Target, a bacterial PilZ domain-containing protein: MVNVWDKLSNIFEHLGNKKKGTGVDYYNYNEFVPSEIQQRRSHLRIELFLPLNFWRIIRKTPGVELCDETLKRGDFQRVPTDGGMGLNLSGSGVLIISSQDFAKDDYIEIDDRIFGRQMNIYGRVIRAGSTMFDNNKICEFAVNFIKIKESDYEYLVRSIFDKIKTLRNINRKDYLNRI

Starting design, a 76-residue helical minibinder: MTPEELIRKILEARGDEEATERFIAEFRRLKASGDIVGAARLIGDLLSAAKAQGVPVEELMEPYEAWVRRIRRSVR

This is the structural model for those sequences.
């Protein structure tokens, strides 16, 4: 049986994008302009509007913390989610909205392309809130990254820095052109 | 600009009215089922597909982002 998503995937192929094609990365220069002068680039943040896929990571063994040993030992189970939207991104974390509930101390595994590069990042929810808006359930939660490949971390931090530089140059030209 | 107007504008260059109506129907289905985040993801994926095909989407980004910001602000 062909479900609705299979039909939509075919329409996307007519637009030349395959399932899991590159995302449109848009970001906005935000109130973190002073953060550009910080020496630790891993805390630089950009606003973006990124469809983001991730797994819920559930403890099979009560009380364990996620690390290389406990993952290797099989203390966790991956559970599919409906994903969400990444709205604010740094080298150390991401802010997500989702139609599904998440709570503080939940684990997720991001499994998606970020800036054109496939990444798998484990994170821990550090805060969450949800509401109903016009019969739509919305959960907003902040995730700290707790396990990321070193090369992916370097790529992520560099990519954020480059995007901030690009926005800074564009805004400067816009200002000068309007005077 | 409404989200449905965004879908129409993104697909305008394609000229496929049947495909456009299918995306609008899916958008409406997601909203009616209470999945506004899923609806936002649909338009985001559509923008990505259009950009990959060389469709100029830059003028559509601001209305899209404004709409997603309104969704987020409703949590507070």
């Amino acid at each position: 049986m062909v479900n609705v998503w299979d039909k939509l995937s075919n329409i996307f192929e007519h637009l030349g994008n395959k399932k899991k094609g590159t995302g449109v990365d848009y970001y906005n220069y935000n109130e973190f302009v002073p953060s550009e002068i910080q020496q630790r680039r891993s805390h630089l943040r950009i606003e973006l509007f990124l469809p983001l896929n991730f797994w819920r990571i559930i403890r099979k063994t009560p009380g364990v913390e996620l690390c290389d040993e406990t993952l290797k030992r099989g203390d966790f189970q991956r559970v599919p989610t409906d994903g969400g939207m990444g709205l604010n991104l740094s080298g150390s974390g991401v802010l997500i909205i989702s139609s599904q509930d998440f709570a503080k101390d939940d684990y997720i595994e991001i499994d998606d392309r970020i800036f054109g590069r496939q990444m798998n990042i484990y994170g821990r929810v550090i805060r969450a809130g949800s509401t109903m808006f016009d019969n739509n359930k919305i959960c907003e939660f902040a995730v700290n990254f707790i396990k990321i490949k070193e090369s992916d971390y370097e790529y992520l931090v560099r990519s954020i820095f480059d995007k901030i530089k690009t926005l800074r140059n564009i805004n400067r030209k816009d200002y000068l052109n309007r005077i | 600009m409404t989200p449905e107007e965004l879908i129409r504008k993104i697909l305008e260059a394609r000229g496929d009215e049947e495909a456009t109506e299918r995306f609008i129907a899916e958008f409406r289905r997601l909203k009616a089922s209470g999945d506004i985040v899923g609806a936002a993801r649909l338009i985001g994926d559509l923008l990505s597909a259009a950009k990959a095909q060389g469709v100029p989407v830059e003028e559509l980004m601001e209305p899209y982002e404004a709409w997603v910001r309104r969704i987020r602000r409703s949590v507070r």

The site was mostly strand, including target P51, N53, G84, L87, I97, F133, I138 and E140, with loop residues such as E47 and F49 alongside. Binder helices 3 and 4 lay against it, while helices 1 and 2 touched the target's N-terminal stretch around L8, F12 and L15.

All structures, and the effect of every sequence change, were inferred by computation rather than measured. Each candidate was compared with the parent, the best design up to then.

After R72K and V75I in helix 4, the predicted affinity was lower. R72 had rested on target L87 and formed a salt bridge with E140. Lysine, shorter and without the broad guanidinium group, kept only the L87 contact, and the binder shifted. I75 touched the same target residues as valine (T131, I138, E140), so the missing bridge was the likelier cause.

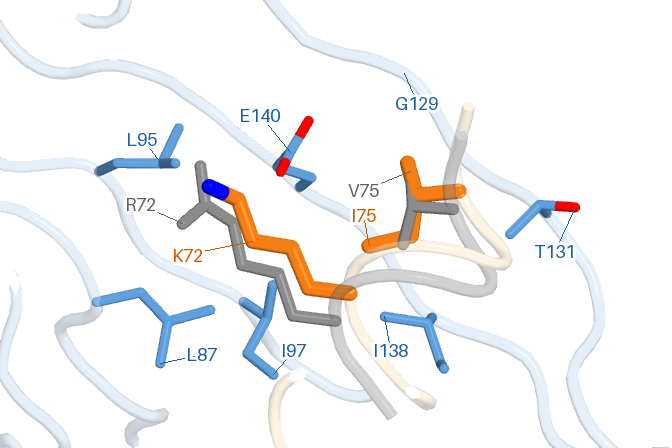
V75I and R72K near target L87, I138 and E140, with old side chains gray, new ones orange and target residues blue. Dashes in these pictures mark polar contacts in a single prediction; the discussion ignores those that don't recur across predictions.

The F23L and R41L variant was predicted to bind far less strongly than the parent, and could not be placed reliably. F23, in helix 2, had lain against target L8, I11 and F12. R41, in helix 3, had packed around target P51 and M85 while hydrogen bonding to N53 and the backbone of L52 and G84. A leucine side chain cannot make those bonds, which probably mattered most.

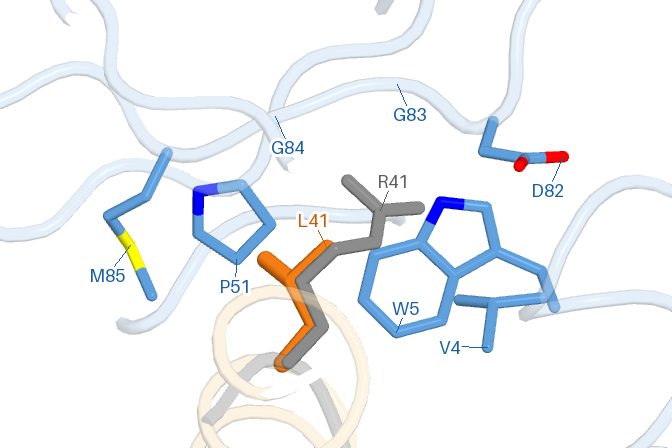
R41L beside target P51, G83, G84 and M85.

With R22V in helix 2 and S48Y in helix 3, the model suggested the binder may well bind far less avidly. Neither original residue had a steady contact, nor did V22. Y48 reached target Y26, but the binder moved, and the backbone hydrogen bond from its G34 to target K137 disappeared. The ring may have gained its contact at the expense of the overall fit.

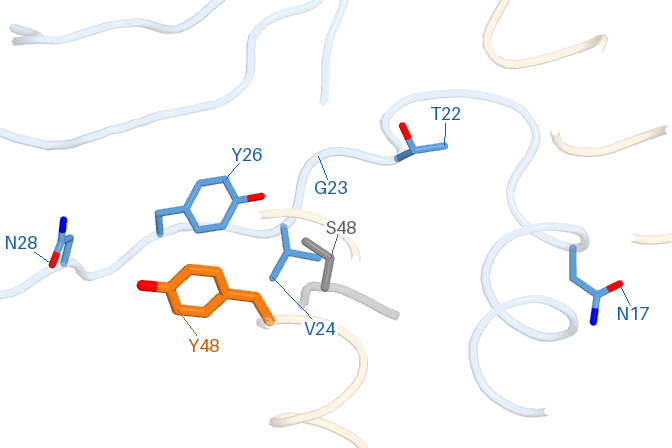
S48Y near target V24, Y26 and N28.

F23K and E65R were expected to leave the binder less able to bind. K23 gave up the phenylalanine's hydrophobic contacts, while R65, in helix 4, leaned on target F49 as glutamate had. In the shifted complex, binder D35 sat close to target D82, a pairing of like charges. No single cause stood out.

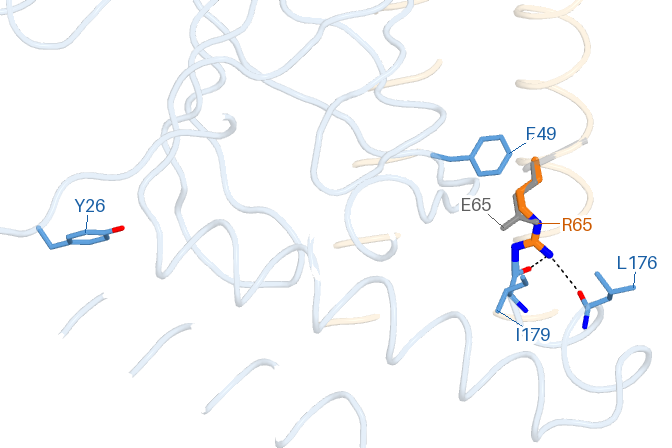
E65R with target Y26, F49, L176 and I179.

In simulations, the L11M and R14N variant bound about as favorably as the parent, which was retained. Both helix 1 residues had touched target L15, and R14 had hydrogen bonded to the backbone of H14. M11 moved to target L8, and N14 only grazed V4 and W5. These contacts appeared interchangeable.

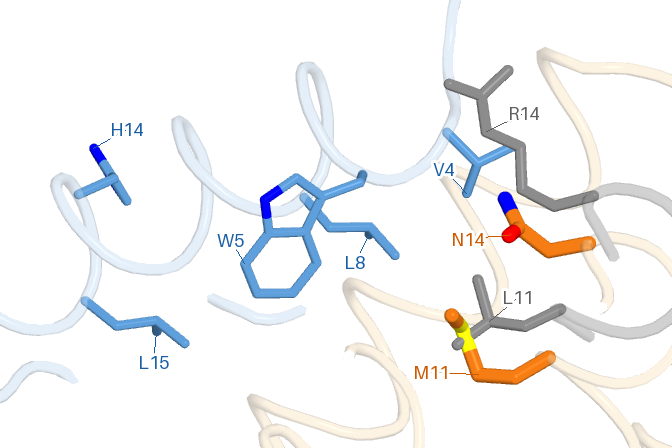
R14N and L11M among target V4, W5, L8, H14 and L15.

After L42Y and K51Y in helix 3, the computed affinity was much lower. L42 had brushed target L8 and F12, whereas Y42 found no steady partner. Y51 reached target L176, where lysine had made no lasting contact. The binder shifted and again lost its G34 bond to target K137, perhaps to accommodate the bulky rings.

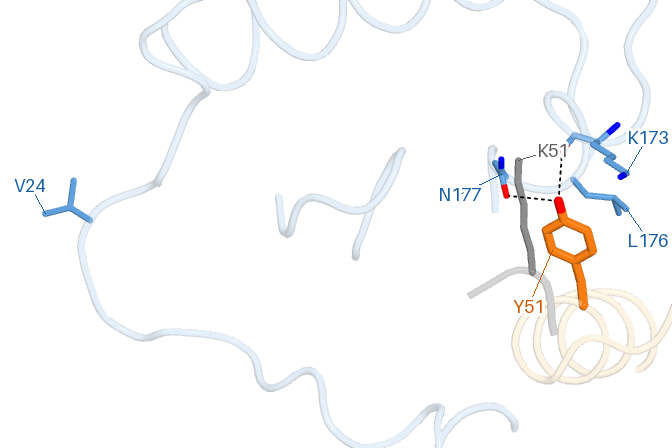
K51Y near target V24, K173 and L176.

The G44K and D45Y variant, also altered in helix 3, was predicted to bind more strongly and became the parent. G44 had scarcely reached target P51; lysine packed against it and hydrogen bonded to the backbone of F49. Y45 kept the aspartate's contacts with target F12 and P51 and added W5, plausibly a better match for these nonpolar neighbors. The binder moved and lost the G34 bond here too, so that bond was apparently dispensable.

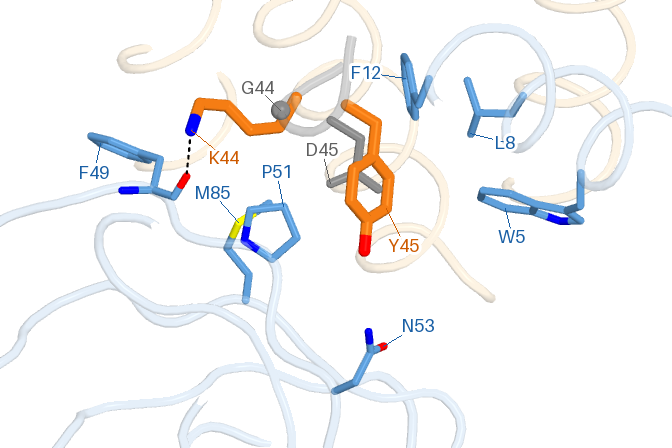
D45Y and G44K with target W5, F12, F49 and P51.

With G34A and A40R, the model suggested much less avid binding and gave no dependable placement. G34, in the loop before helix 3, had skimmed target S99, N136 and K137, and A40, within that helix, had skimmed M85. Alanine may have strained a turn suited to glycine, or arginine may have lacked room.

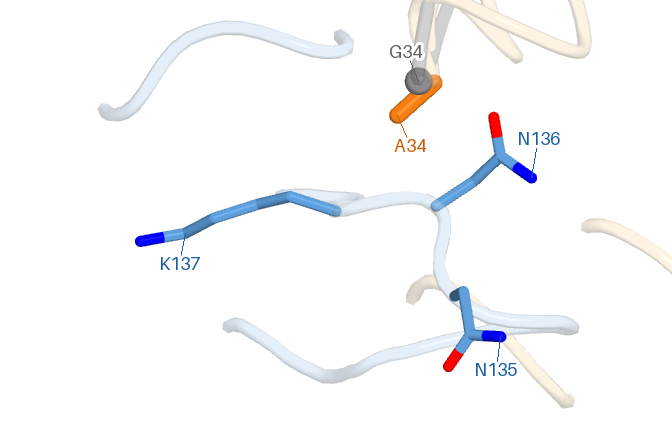
G34A laid onto the parent's pose, beside target N135, N136 and K137.

K31R and Y45E were expected to make the binder less able to bind. R31, in helix 2, formed a salt bridge with target D134, where lysine had only brushed N136. E45 kept target P51 but lost W5 and F12, and as the binder shifted, its R69 let go of target E47 and F49. This fitted a preference for an aromatic over an acid at position 45.

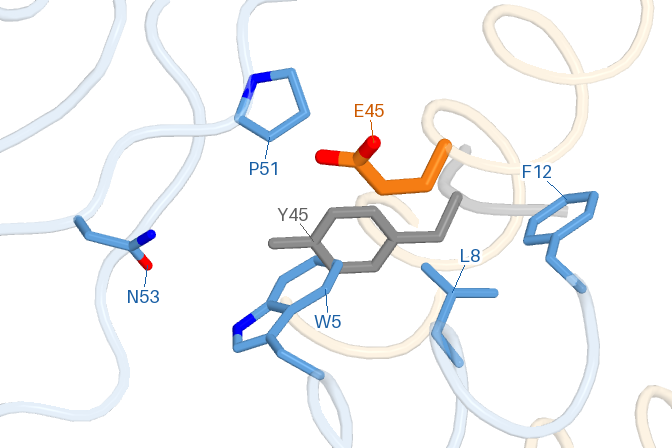
Y45E near target W5, F12 and P51.

In simulations, the R29D and S74I variant bound far less favorably, with no trustworthy arrangement. R29, in helix 2, had no steady contact. S74, in helix 4, had rested on target F133 and hydrogen bonded through backbone to T131. Branched isoleucine may have crowded that spot, although the charge reversal could also have hurt.

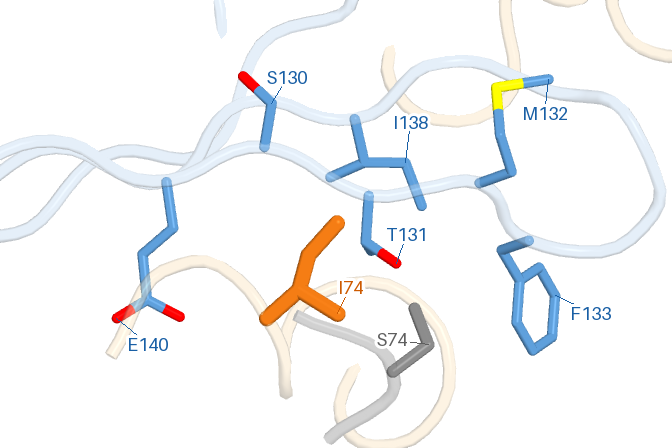
S74I laid onto the parent's pose, near target T131, M132 and F133.

After R22E and V37F, the predicted affinity fell sharply and the binder's position became uncertain. R22 had no lasting target contact, but V37, in helix 3, had nestled against target G84, I97 and S98. A phenyl ring was probably too large there. Still, both candidates that replaced R22 fared badly, so that substitution could not be cleared.

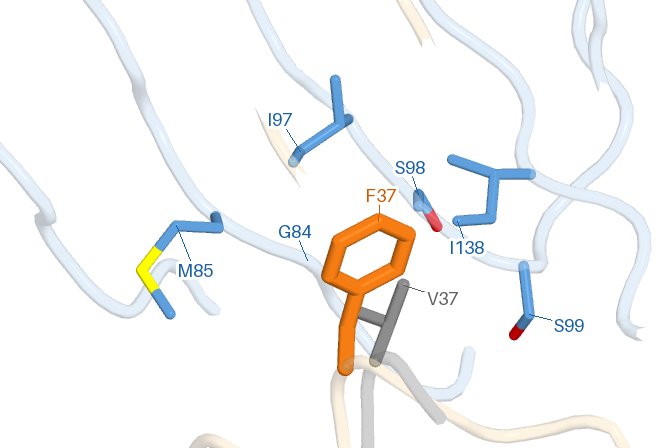
V37F against target G84, I97, S98 and I138.

The V68R and R69K variant was predicted to bind far less strongly, and had no reliable placement. Both helix 4 residues had packed on target F49, with R69 also forming a salt bridge to E47. Arginine at 68 put a long, charged chain in place of a compact hydrophobic one, and lysine may have served E47 less well.

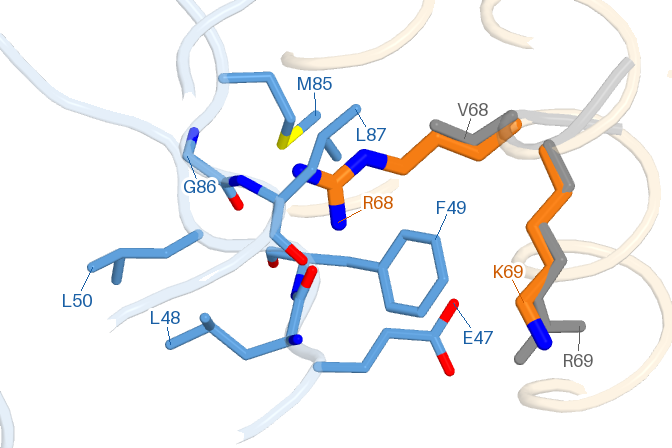
V68R and R69K laid onto the parent's pose, near target E47, F49 and L87.

With R14L and R29Y, the model suggested far less avid binding and settled on no clear arrangement. Neither arginine was steadily touching the target in this parent, so the contacts did not explain the result.

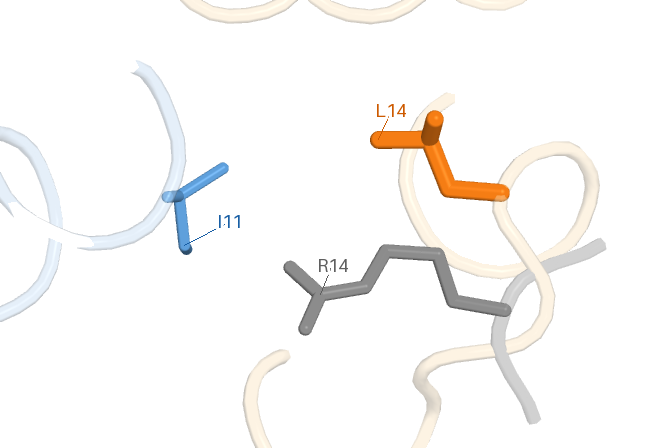
R14L laid onto the parent's pose, near target I11.

F23N and I36L were expected to leave the binder better able to bind, and both were carried forward. N23 gave up contacts with target V4 and L8, so the phenylalanine was evidently not essential. L36, in helix 3, kept isoleucine's backbone hydrogen bond to target N136 and its packing on N136 and I138, and also reached F133. Elsewhere, binder K31 gained a salt bridge to target D134, and binder V68 met target L87. Leucine's different branching may have improved the fit, though neither substitution was tried alone.

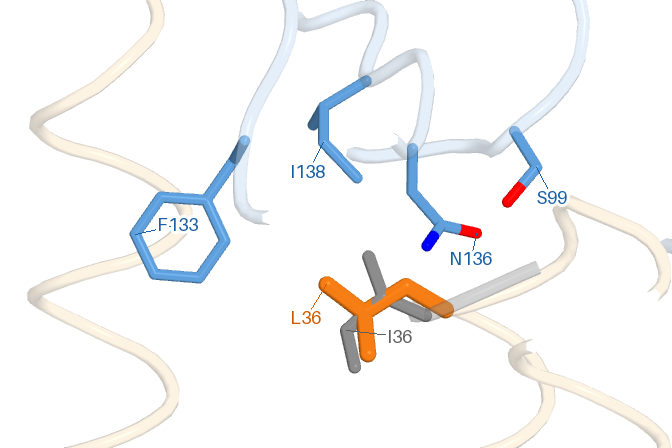
I36L with target F133, N136 and I138.

In simulations, the R14K and A52E variant bound about as favorably as the parent and was not adopted. These positions, in helices 1 and 3, had no steady target contact before or after, consistent with the lack of effect.

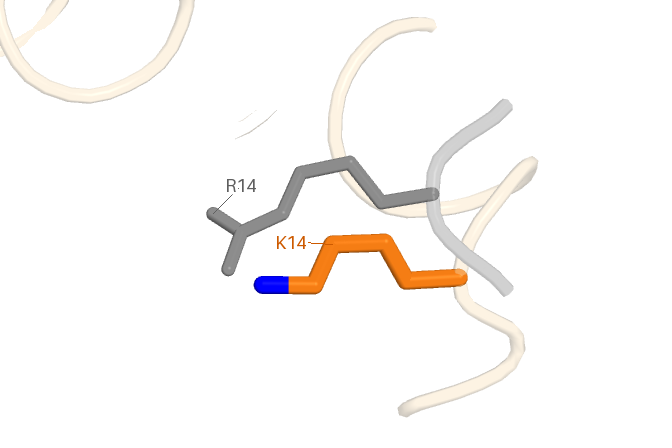
R14K, with no target residue close enough to be drawn.

The best design carried F23N, I36L, G44K and D45Y, and was predicted to bind far better than the start, with a confidently modelled interface: MTPEELIRKILEARGDEEATERNIAEFRRLKASGDLVGAARLIKYLLSAAKAQGVPVEELMEPYEAWVRRIRRSVR

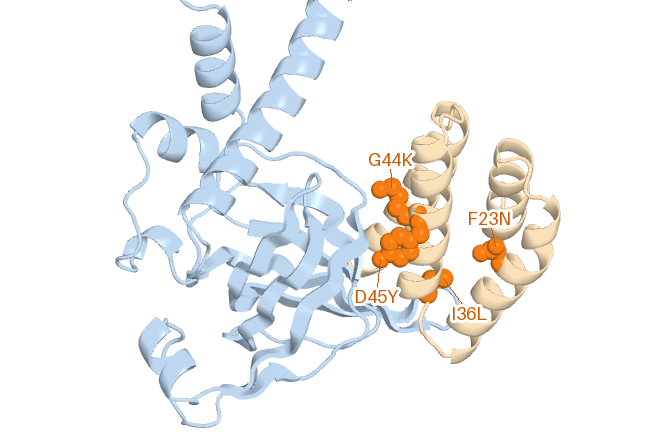
The whole final complex, with the target pale blue, the binder pale orange and side chains that differ from the start as orange spheres.

Since substitutions came in pairs, single-position preferences remained inferences. The predictions favored an interface carried by binder helices 3 and 4; contacts with the target's N-terminal stretch, even those of Y45, had faded by the final design. In helix 3, they favored leucine at 36 against target F133 and I138, a small valine at 37 against I97, and arginine at 41 bonding to N53 and nearby backbone. Lysine at 44 reached the backbone of target F49 and shared P51 with tyrosine at 45. In helix 4, they favored a compact hydrophobe at 68 against target F49 and L87, a small residue at 74, and arginines at 69 and 72 paired with target E47 and E140.

The predictions disfavored candidates that traded those arginines for lysine, made 41 hydrophobic, returned an acid to 45, or added bulk at 34, 37, 40, 42, 48, 51, 68 or 74. Every candidate replacing binder R22 or R29 also fared badly, despite their lack of steady target contacts.